# Side-chain edits in a minibinder for the NPH3 domain of NPY2

The target is the NPH3 domain of the phototropic-responsive NPH3 family protein NPY2 from *Arabidopsis thaliana*: DWWVEDLCELEIDYYKRVIMNIKTKCILGGEVIGEALKAYGYRRLSGFNKGVMEQGDLVKHKTIIETLVWLLPAEKNSVSCGFLLKLLKAVTMVNSGEVVKEQLVRRIGQQLEEASMAELLIKSHQGSETLYDVDLVQKIVMEFMRRDKNSEIEVQDDEDGFEVQEVRKLPGILSEASKLMVAKVIDSYLTEIAKDPNLPASKFIDVAESVTSIPRPAHDALYRAIDMFLKEHPGITKGEKKRMCKLMDCRKLSVEACMHAVQNDRLPLRVVVQVLFFEQVR

The starting binder is a helical miniprotein of 64 residues: DRDRREEAFERLVDQLLDGLLRLRRRFRRGDINFRELLRAFARFIRRFFRDLGDDFSFDDFFDD

Co-folded model of the target and the binder:
Amino acid sequence: DWWVEDLCELEIDYYKRVIMNIKTKCILGGEVIGEALKAYGYRRLSGFNKGVMEQGDLVKHKTIIETLVWLLPAEKNSVSCGFLLKLLKAVTMVNSGEVVKEQLVRRIGQQLEEASMAELLIKSHQGSETLYDVDLVQKIVMEFMRRDKNSEIEVQDDEDGFEVQEVRKLPGILSEASKLMVAKVIDSYLTEIAKDPNLPASKFIDVAESVTSIPRPAHDALYRAIDMFLKEHPGITKGEKKRMCKLMDCRKLSVEACMHAVQNDRLPLRVVVQVLFFEQVR
Amino acid sequence: DRDRREEAFERLVDQLLDGLLRLRRRFRRGDINFRELLRAFARFIRRFFRDLGDDFSFDDFFDD
């Protein structure tokens, strides 16, 4: 839309007023406003797409980022999960307050099934020993999981004949598909963060445990993530290794994964016995 | 007598793991395929259950 590009020339204070006027008059849907916010961010925030901000512009970028977050339409899917994750990366870079960060975490949790693994790779702040901010991703996953539980609770009984339109969880199909998409993305994420030799086993396990309640048909990807971690962390304690191997259900490994696991010296022998035992009874 | 049973259990576990290690070496060398590995391991598992008795279960092995 031609007005979207024209508005990108406005300073943020004027932009805010124009968008608020449009929202107040209910002229445009949330998706159109979301597209405008995306265009503004890409035009006005140098380094936004690459996660690099110049120090001379830090205060100016911070104001723009916080205003864009404030302007986000309430409608679900009015903005992409990818855009929300870029905003979160920018918020982290400019050290915006925890309120803004928490707001984005909640929004991203509402759409996490749309995320790619690469979009979840959020760099740790300067001075951190680890490469990625794994705690932040865990918070996002927990918000997603909370959403699933809460959608079942918000069904309200009709009183006195007035229909109440509440968000309801459709039985099984949408919720299960969304959960499986998130589990798949998180398994890929686990494989990538496992490559960081400085990542504590406890943080890997915390992320993996956040999605263990999601029933996967196969655990081959989780096995590969666990094996990657073991490969990159030879100093892992026996207790940590045992906790890590308990993340996967050996019954859900393919024959191919079982063949790999039986040869894998990084696995405790009792785990290898489990793998072989369950393969036999299958 | 509890100590003697625990020692017997640990000996059975050691025998099973030793058998697994031998089968793993043969599999790595290509002397047996995966189906042959499973058949040979089944013999070790049957012996393990036979010798384990009623006081312990295979689930006890997995939980440890």
């Amino acid at each position: 839309d031609w007005w979207v590009e024209d508005l990108c020339e406005l300073e943020i204070d004027y932009y805010k007023r124009v968008i608020m006027n449009i929202k107040t008059k209910c002229i445009l849907g949330g998706e159109v406003i979301g597209e405008a916010l995306k265009a503004y961010g890409y035009r006005r925030l140098s380094g936004f797409n690459k996660g690099v901000m110049e120090q001379g512009d830090l205060v100016k970028h911070k104001t723009i980022i916080e205003t864009l977050v404030w302007l986000l339409p309430a409608e679900k899917n009015s903005v992409s999960c990818g855009f929300l994750l870029k905003l979160l990366k920018a918020v982290t870079m400019v050290n915006s307050g925890e309120v803004v960060k928490e707001q984005l975490v909640r929004r991203i949790g509402q759409q996490l099934e749309e995320a790619s693994m690469a979009e979840l790779l959020i760099k740790s702040h300067q001075g951190s020993e680890t490469l990625y901010d794994v705690d932040l991703v865990q918070k996002i996953v927990m918000e997603f999981m909370r959403r699933d539980k809460n959608s079942e609770i918000e069904v309200q009984d009709d009183e006195d004949g007035f229909e109440v339109q509440e968000v309801r969880k459709l039985p099984g199909i949408l919720s299960e598909a969304s959960k499986l998409m998130v589990a798949k993305v998180i398994d890929s994420y686990l494989t990538e963060i496992a490559k960081d030799p400085n990542l504590p086993a406890s943080k890997f396990i915390d992320v993996a445990e956040s999605v263990t309640s999601i029933p996967r048909p196969a655990h081959d990807a989780l096995y590969r993530a666990i094996d990657m971690f073991l490969k990159e962390h030879p100093g892992i304690t026996k207790g940590e290794k045992k906790r890590m191997c308990k993340l996967m259900d050996c019954r859900k490994l393919s024959v191919e994964a079982c063949m790999h696991a039986v040869q894998n010296d990084r696995l405790p022998l009792r785990v290898v016995v489990q793998v072989l035992f369950f393969e036999q009874v299958r | 007598d509890r100590d003697r049973r625990e020692e017997a259990f640990e000996r059975l576990v050691d025998q099973l793991l030793d058998g697994l290690l031998r089968l793993r070496r043969r599999f790595r060398r290509g002397d047996i395929n995966f189906r042959e590995l499973l058949r040979a391991f089944a013999r070790f598992i049957r012996r393990f259950f036979r010798d384990l008795g009623d006081d312990f279960s295979f689930d006890d092995f997995f939980d440890d």

The site is largely helical. Target residues V255, C258, M259 and V262 form a nonpolar patch that continues through L269, V272, V273, L276 and F277, with polar partners available at Q263, D265, R270 and E279. All structures and outcomes here are computed, so each change in binding is a prediction rather than a measurement. Each design is made from, and compared with, the best one so far, called the template.

## Helix 1 and the target surface around D265

The first design combines L21F and R24L in binder helix 1 and is computed to be strongly unfavorable. In the template, L21 rests against target L269, while R24 forms a salt bridge with target D265, hydrogen-bonds to the backbone of V262 and touches Q263. The edited binder cannot be placed reliably. Leucine can make neither polar interaction, and phenylalanine may crowd L269, but the two effects cannot be separated.

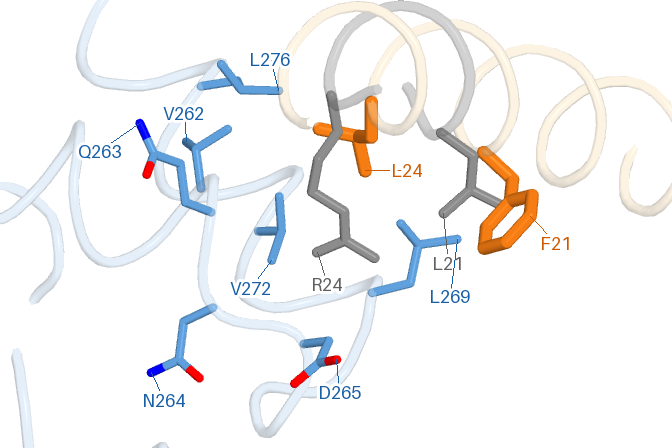
Binder edits L21F and R24L, with old side chains in gray, new ones in orange, and target residues including V262, D265 and L269 in blue. The close-ups each come from a single predicted structure, whose polar contacts are dashed; the text counts only contacts that most of the models share.

Pairing L20I with F41Q is also computed to be highly unfavorable. Binder L20 ordinarily meets target V272, and F41, on helix 2, covers target V273 and L276. No dependable complex emerges after the edits. A polar amide is probably a poor substitute for a ring on this nonpolar surface, although isoleucine's branching near the backbone could also disturb the fit.

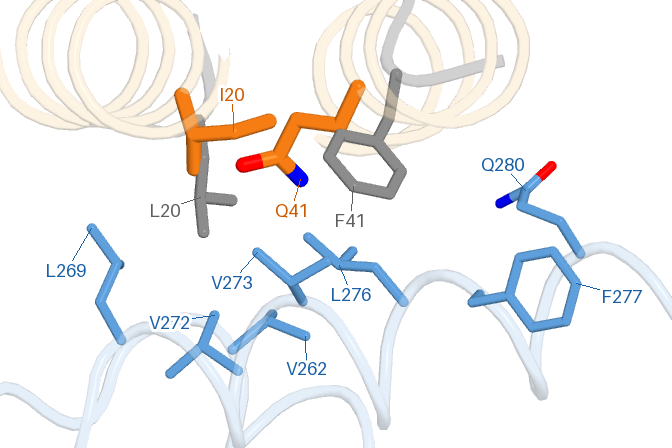
Binder edits L20I and F41Q beside target V272, V273 and L276.

The single edit R28Q is computed to be unfavorable by a wide margin. Binder R28 lies against target Q263, hydrogen-bonds to its backbone and pairs with D265; with glutamine, the binder's position becomes uncertain. Since glutamine can still donate hydrogen bonds, the result suggests that arginine's charge or reach is what matters.

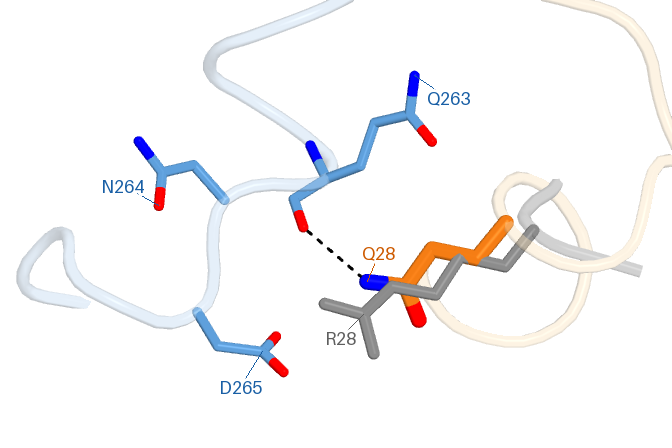
Binder edit R28Q with target Q263, N264 and D265.

For R24E with L38P, the change is computed to be strongly unfavorable. No reliable arrangement replaces the template's contacts, which include binder R24 with target D265 and binder L38 with target E279. Either edit could be responsible: glutamate would bring a negative charge toward D265, and proline removes a backbone hydrogen-bond donor within helix 2.

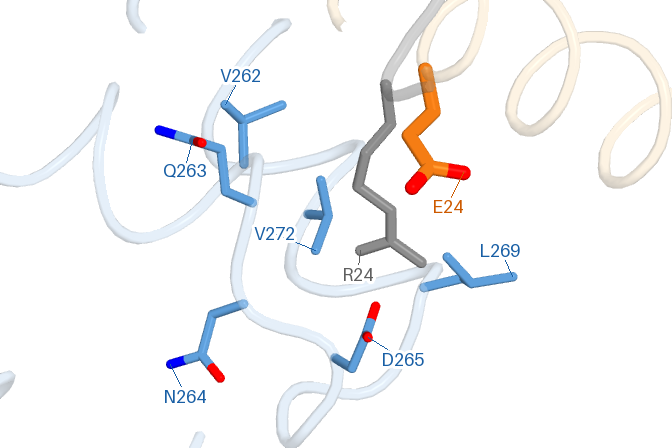
Binder edit R24E, with the variant laid onto the template's pose, near target V262, Q263 and D265.

## Helix 3 and target F277

The next design carries F58V and D63N, both in helix 3, and is computed to be favorable. Binder F58 lies against target F277, whereas the smaller valine has no persistent target contact in this model. Binder residue 63 grazes target K242 before the edit, and K242 and K246 afterward. Elsewhere, binder L16 gains contact with target V273. The helices may settle differently, but the local contacts do not explain the gain. This design becomes the template, and both edits are carried forward.

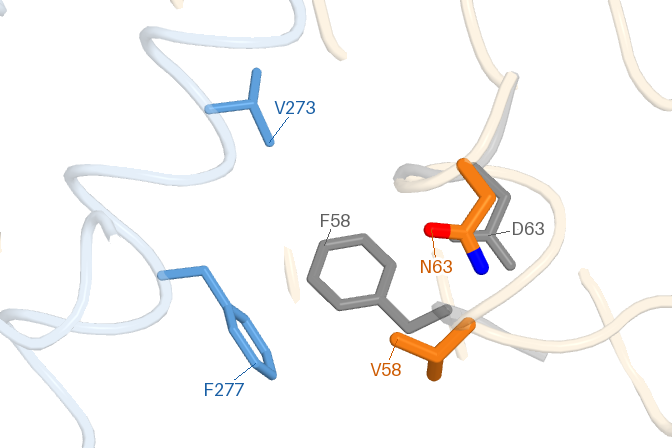
Binder edits F58V and D63N, shown with target V273 and F277.

## The nonpolar face and its polar borders

Together, F27W and A42V are computed to be markedly unfavorable. The larger ring at binder position 27 keeps target Q263 but exchanges V262 for M259, and V42 presses on target Q280, which alanine only brushed. Binder N63 gains a backbone hydrogen bond to target K242. However, binder L16, R28 and L37 lose their packing against target V273, Q263 and V262, respectively. The added bulk may create local contacts at the expense of the wider fit.

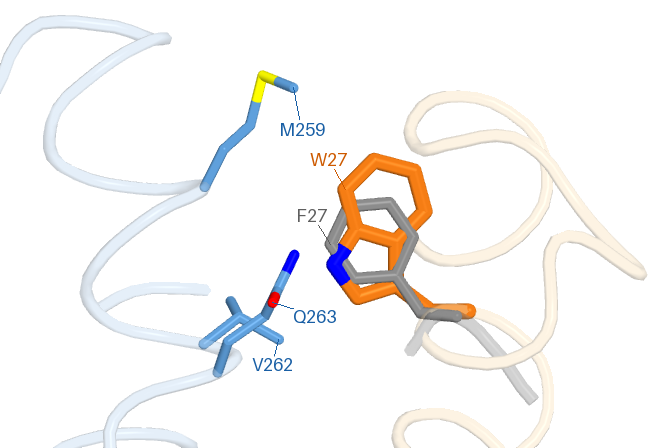
Binder edit F27W beside target M259, V262 and Q263.

A design with L16Y and L20A is likewise computed to be very unfavorable. The two binder leucines contact target V273 and V272, respectively; afterward, Y16 has no stable partner and A20 hardly reaches V273. Although binder R24 and F62 gain contacts, F34 loses target C258 and L276, and L37 loses target V262. Alanine is plausibly too short for this surface, and tyrosine may fit poorly in a leucine's space.

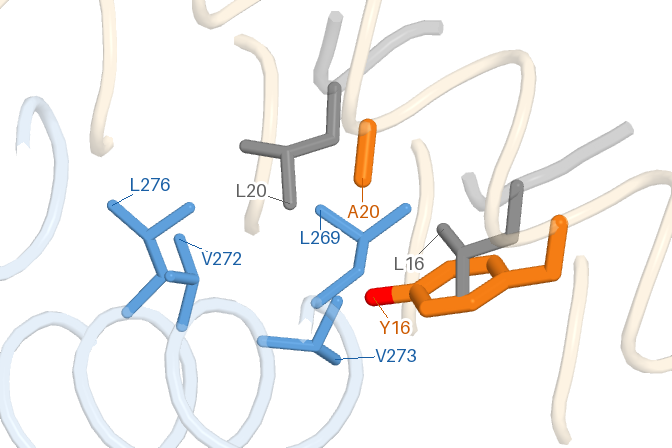
Binder edits L16Y and L20A with target L269, V272, V273 and L276.

Combining E10D with R24L is computed to be strongly unfavorable. Binder E10 only skims target R270, whereas R24 bonds to target D265 and the V262 backbone. The variant has no trustworthy placement. Loss of the arginine is the likelier cause, consistent with the earlier R24L design, though neither tests it alone.

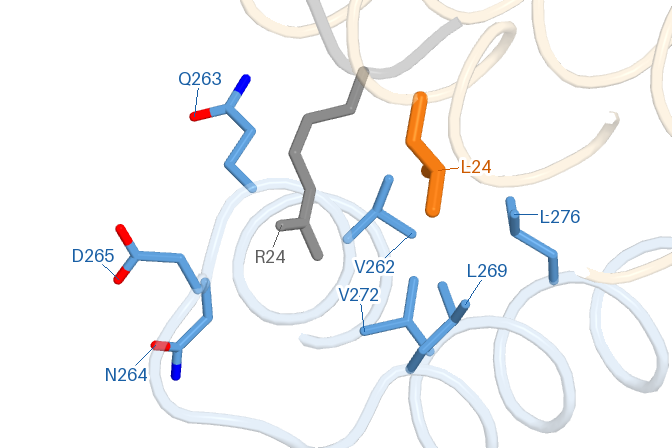
Binder edit R24L near target V262, Q263 and D265.

On its own, F61Y in helix 3 is computed to be highly unfavorable. Binder F61 lies against target R270 and V273 and makes a backbone hydrogen bond to R270. Tyrosine still hydrogen-bonds to R270 but loses the packing. Binder L16, F34 and I45 also part from target V273, L276 and F277, respectively. Accommodating the hydroxyl may displace the ring and loosen the whole interface.

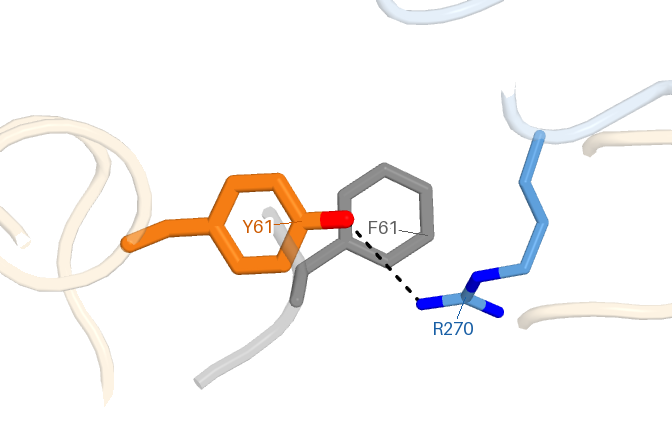
Binder edit F61Y at target R270, with the old binder laid onto the new pose.

The edits L20E and F34I are jointly computed to be very unfavorable. In the template, binder L20 touches target V272, while F34 spans target V255, C258, M259, L276 and E279. No convincing bound arrangement remains. Burying glutamate beside valine would be costly, and isoleucine probably cannot cover the area that the ring does.

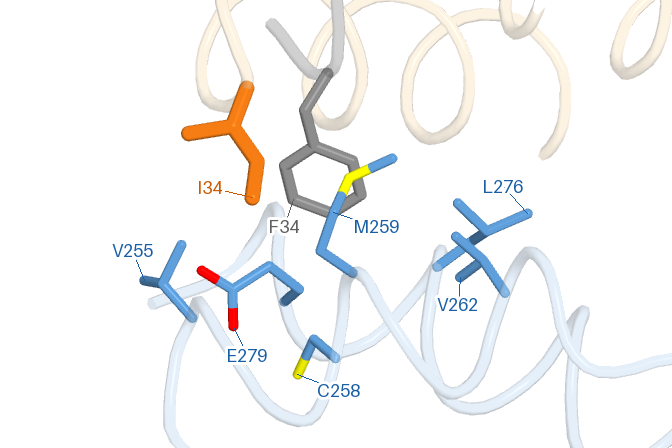
Binder edit F34I among target V255, C258, M259, L276 and E279.

With R24T and F62L, the result is again computed to be strongly unfavorable. These edits alter both the binder arginine that pairs with target D265 and the ring that covers target V273, Q274 and F277, leaving the complex poorly defined. Threonine lacks arginine's charge and length, and leucine offers less surface than phenylalanine, so both may contribute.

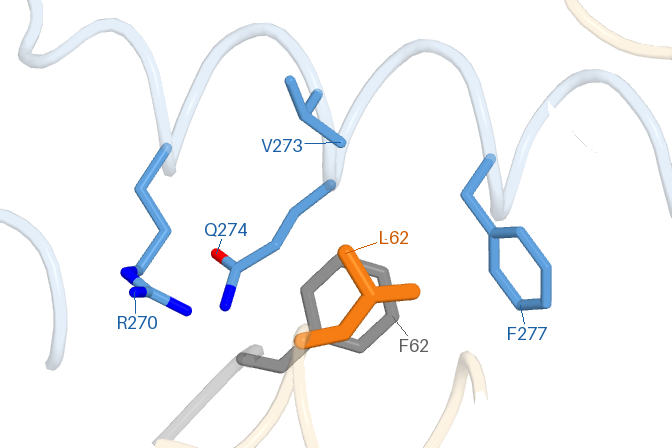
Binder edit F62L with target R270, V273, Q274 and F277.

## Aromatic positions in helices 2 and 3

Introducing F34W alongside N63D, which restores the original aspartate, is computed to be roughly neutral. Binder W34 retains the phenylalanine's partners and adds target V262, while D63 replaces glancing contacts with a backbone hydrogen bond to target K242. Binder F27 and L37 both lose V262, although F27 gains target M259 and L38 gains a backbone hydrogen bond to target Q280. The patch appears to accept a larger ring, with contacts redistributed for no net benefit. The template is unchanged.

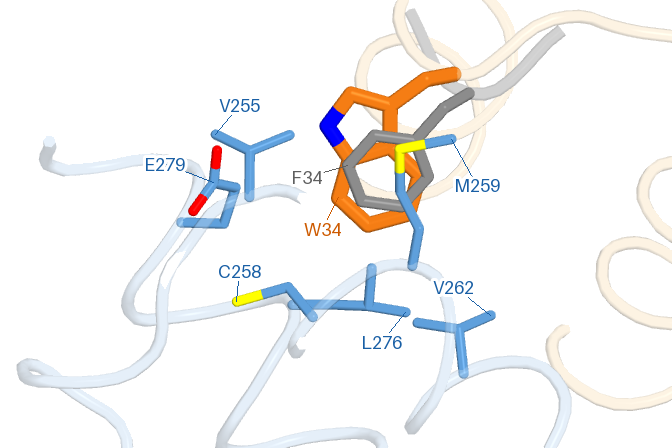
Binder edit F34W among target V255, C258, M259, V262 and L276.

The edit F44D, in helix 2, is computed to be favorable. Neither side chain makes lasting contact with the target, but nearby binder A42 now packs against target Q280. Direct contacts at position 44 cannot explain the outcome; one possibility is that aspartate suits this arginine-rich helix and subtly shifts how it sits. F44D is carried into the template.

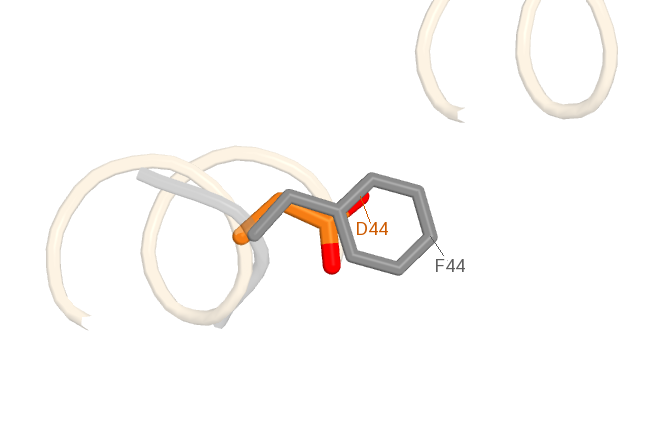
Binder edit F44D, with no target residue close enough to be drawn.

Against this template, R28H with F34Y is computed to be unfavorable. Binder H28 hydrogen-bonds to target Q263 but lacks arginine's packing there and its salt bridge to D265. Binder Y34 keeps target M259 and E279 and adds a hydrogen bond to E279, while giving up V255, C258 and L276. The new bond apparently does not compensate for the combined loss of charge pairing and nonpolar coverage.

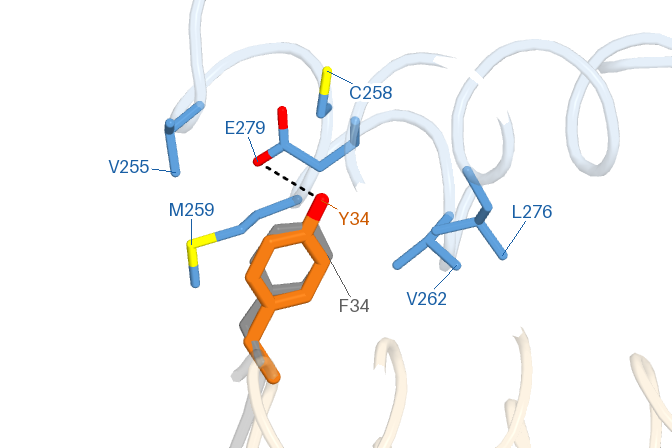
Binder edit F34Y with target V255, C258, M259, L276 and E279.

In helix 3, F62Y is computed to be unfavorable. The binder's ring still meets target V273 and Q274 but no longer reaches F277. Binder V58, which does touch F277 in the current template, loses it too, and binder A42 separates from target Q280. As at position 61, a hydroxyl seems to disturb the ring's fit, though the penalty is smaller.

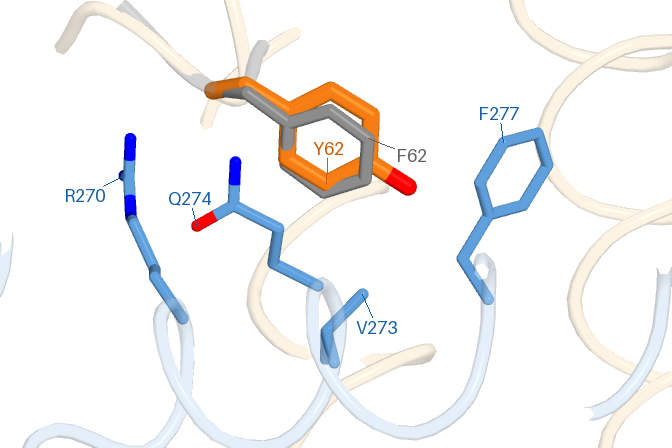
Binder edit F62Y beside target V273, Q274 and F277.

## The interface as a whole

The best design carries F44D, F58V and D63N, and is computed to be far more favorable than the starting binder: DRDRREEAFERLVDQLLDGLLRLRRRFRRGDINFRELLRAFARDIRRFFRDLGDDFSVDDFFND

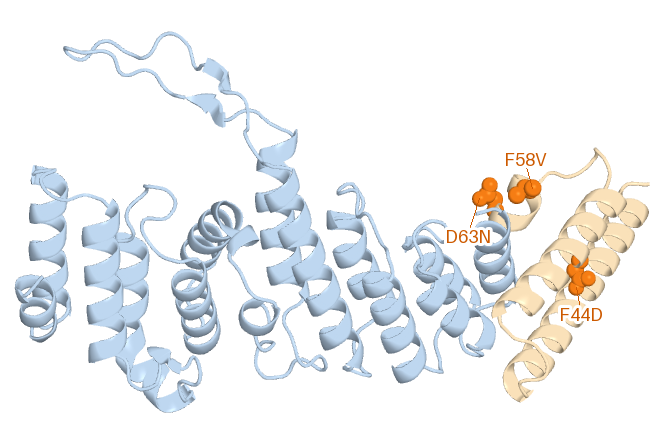
The final complex, with the target in pale blue, the binder in pale orange, and the side chains changed by F44D, F58V and D63N as orange spheres.

The predictions favor a continuous nonpolar face on the binder. Its leucines at 16, 17, 20 and 21 cover target L269, V272 and V273, while binder F27, L37, F41 and I45 extend the coverage to target V262, L276 and F277. Binder position 34 appears to need a broad aromatic side chain, either phenylalanine or tryptophan, and phenylalanine is preferred to tyrosine at 61 and 62.

At the polar border, the predictions favor long, positively charged side chains at binder positions 24 and 28, where arginines reach target D265 and the nearby backbone. The evidence is most direct for R28, since R24 is only ever edited together with another residue.

The changes to avoid, on these predictions, are removing those arginines, shortening or adding polarity to the central packing residues, placing proline in helix 2, and enlarging positions 27 and 42 together. The computed gains come instead from the binder's margins, with aspartate at 44 and the pairing of valine at 58 with asparagine at 63.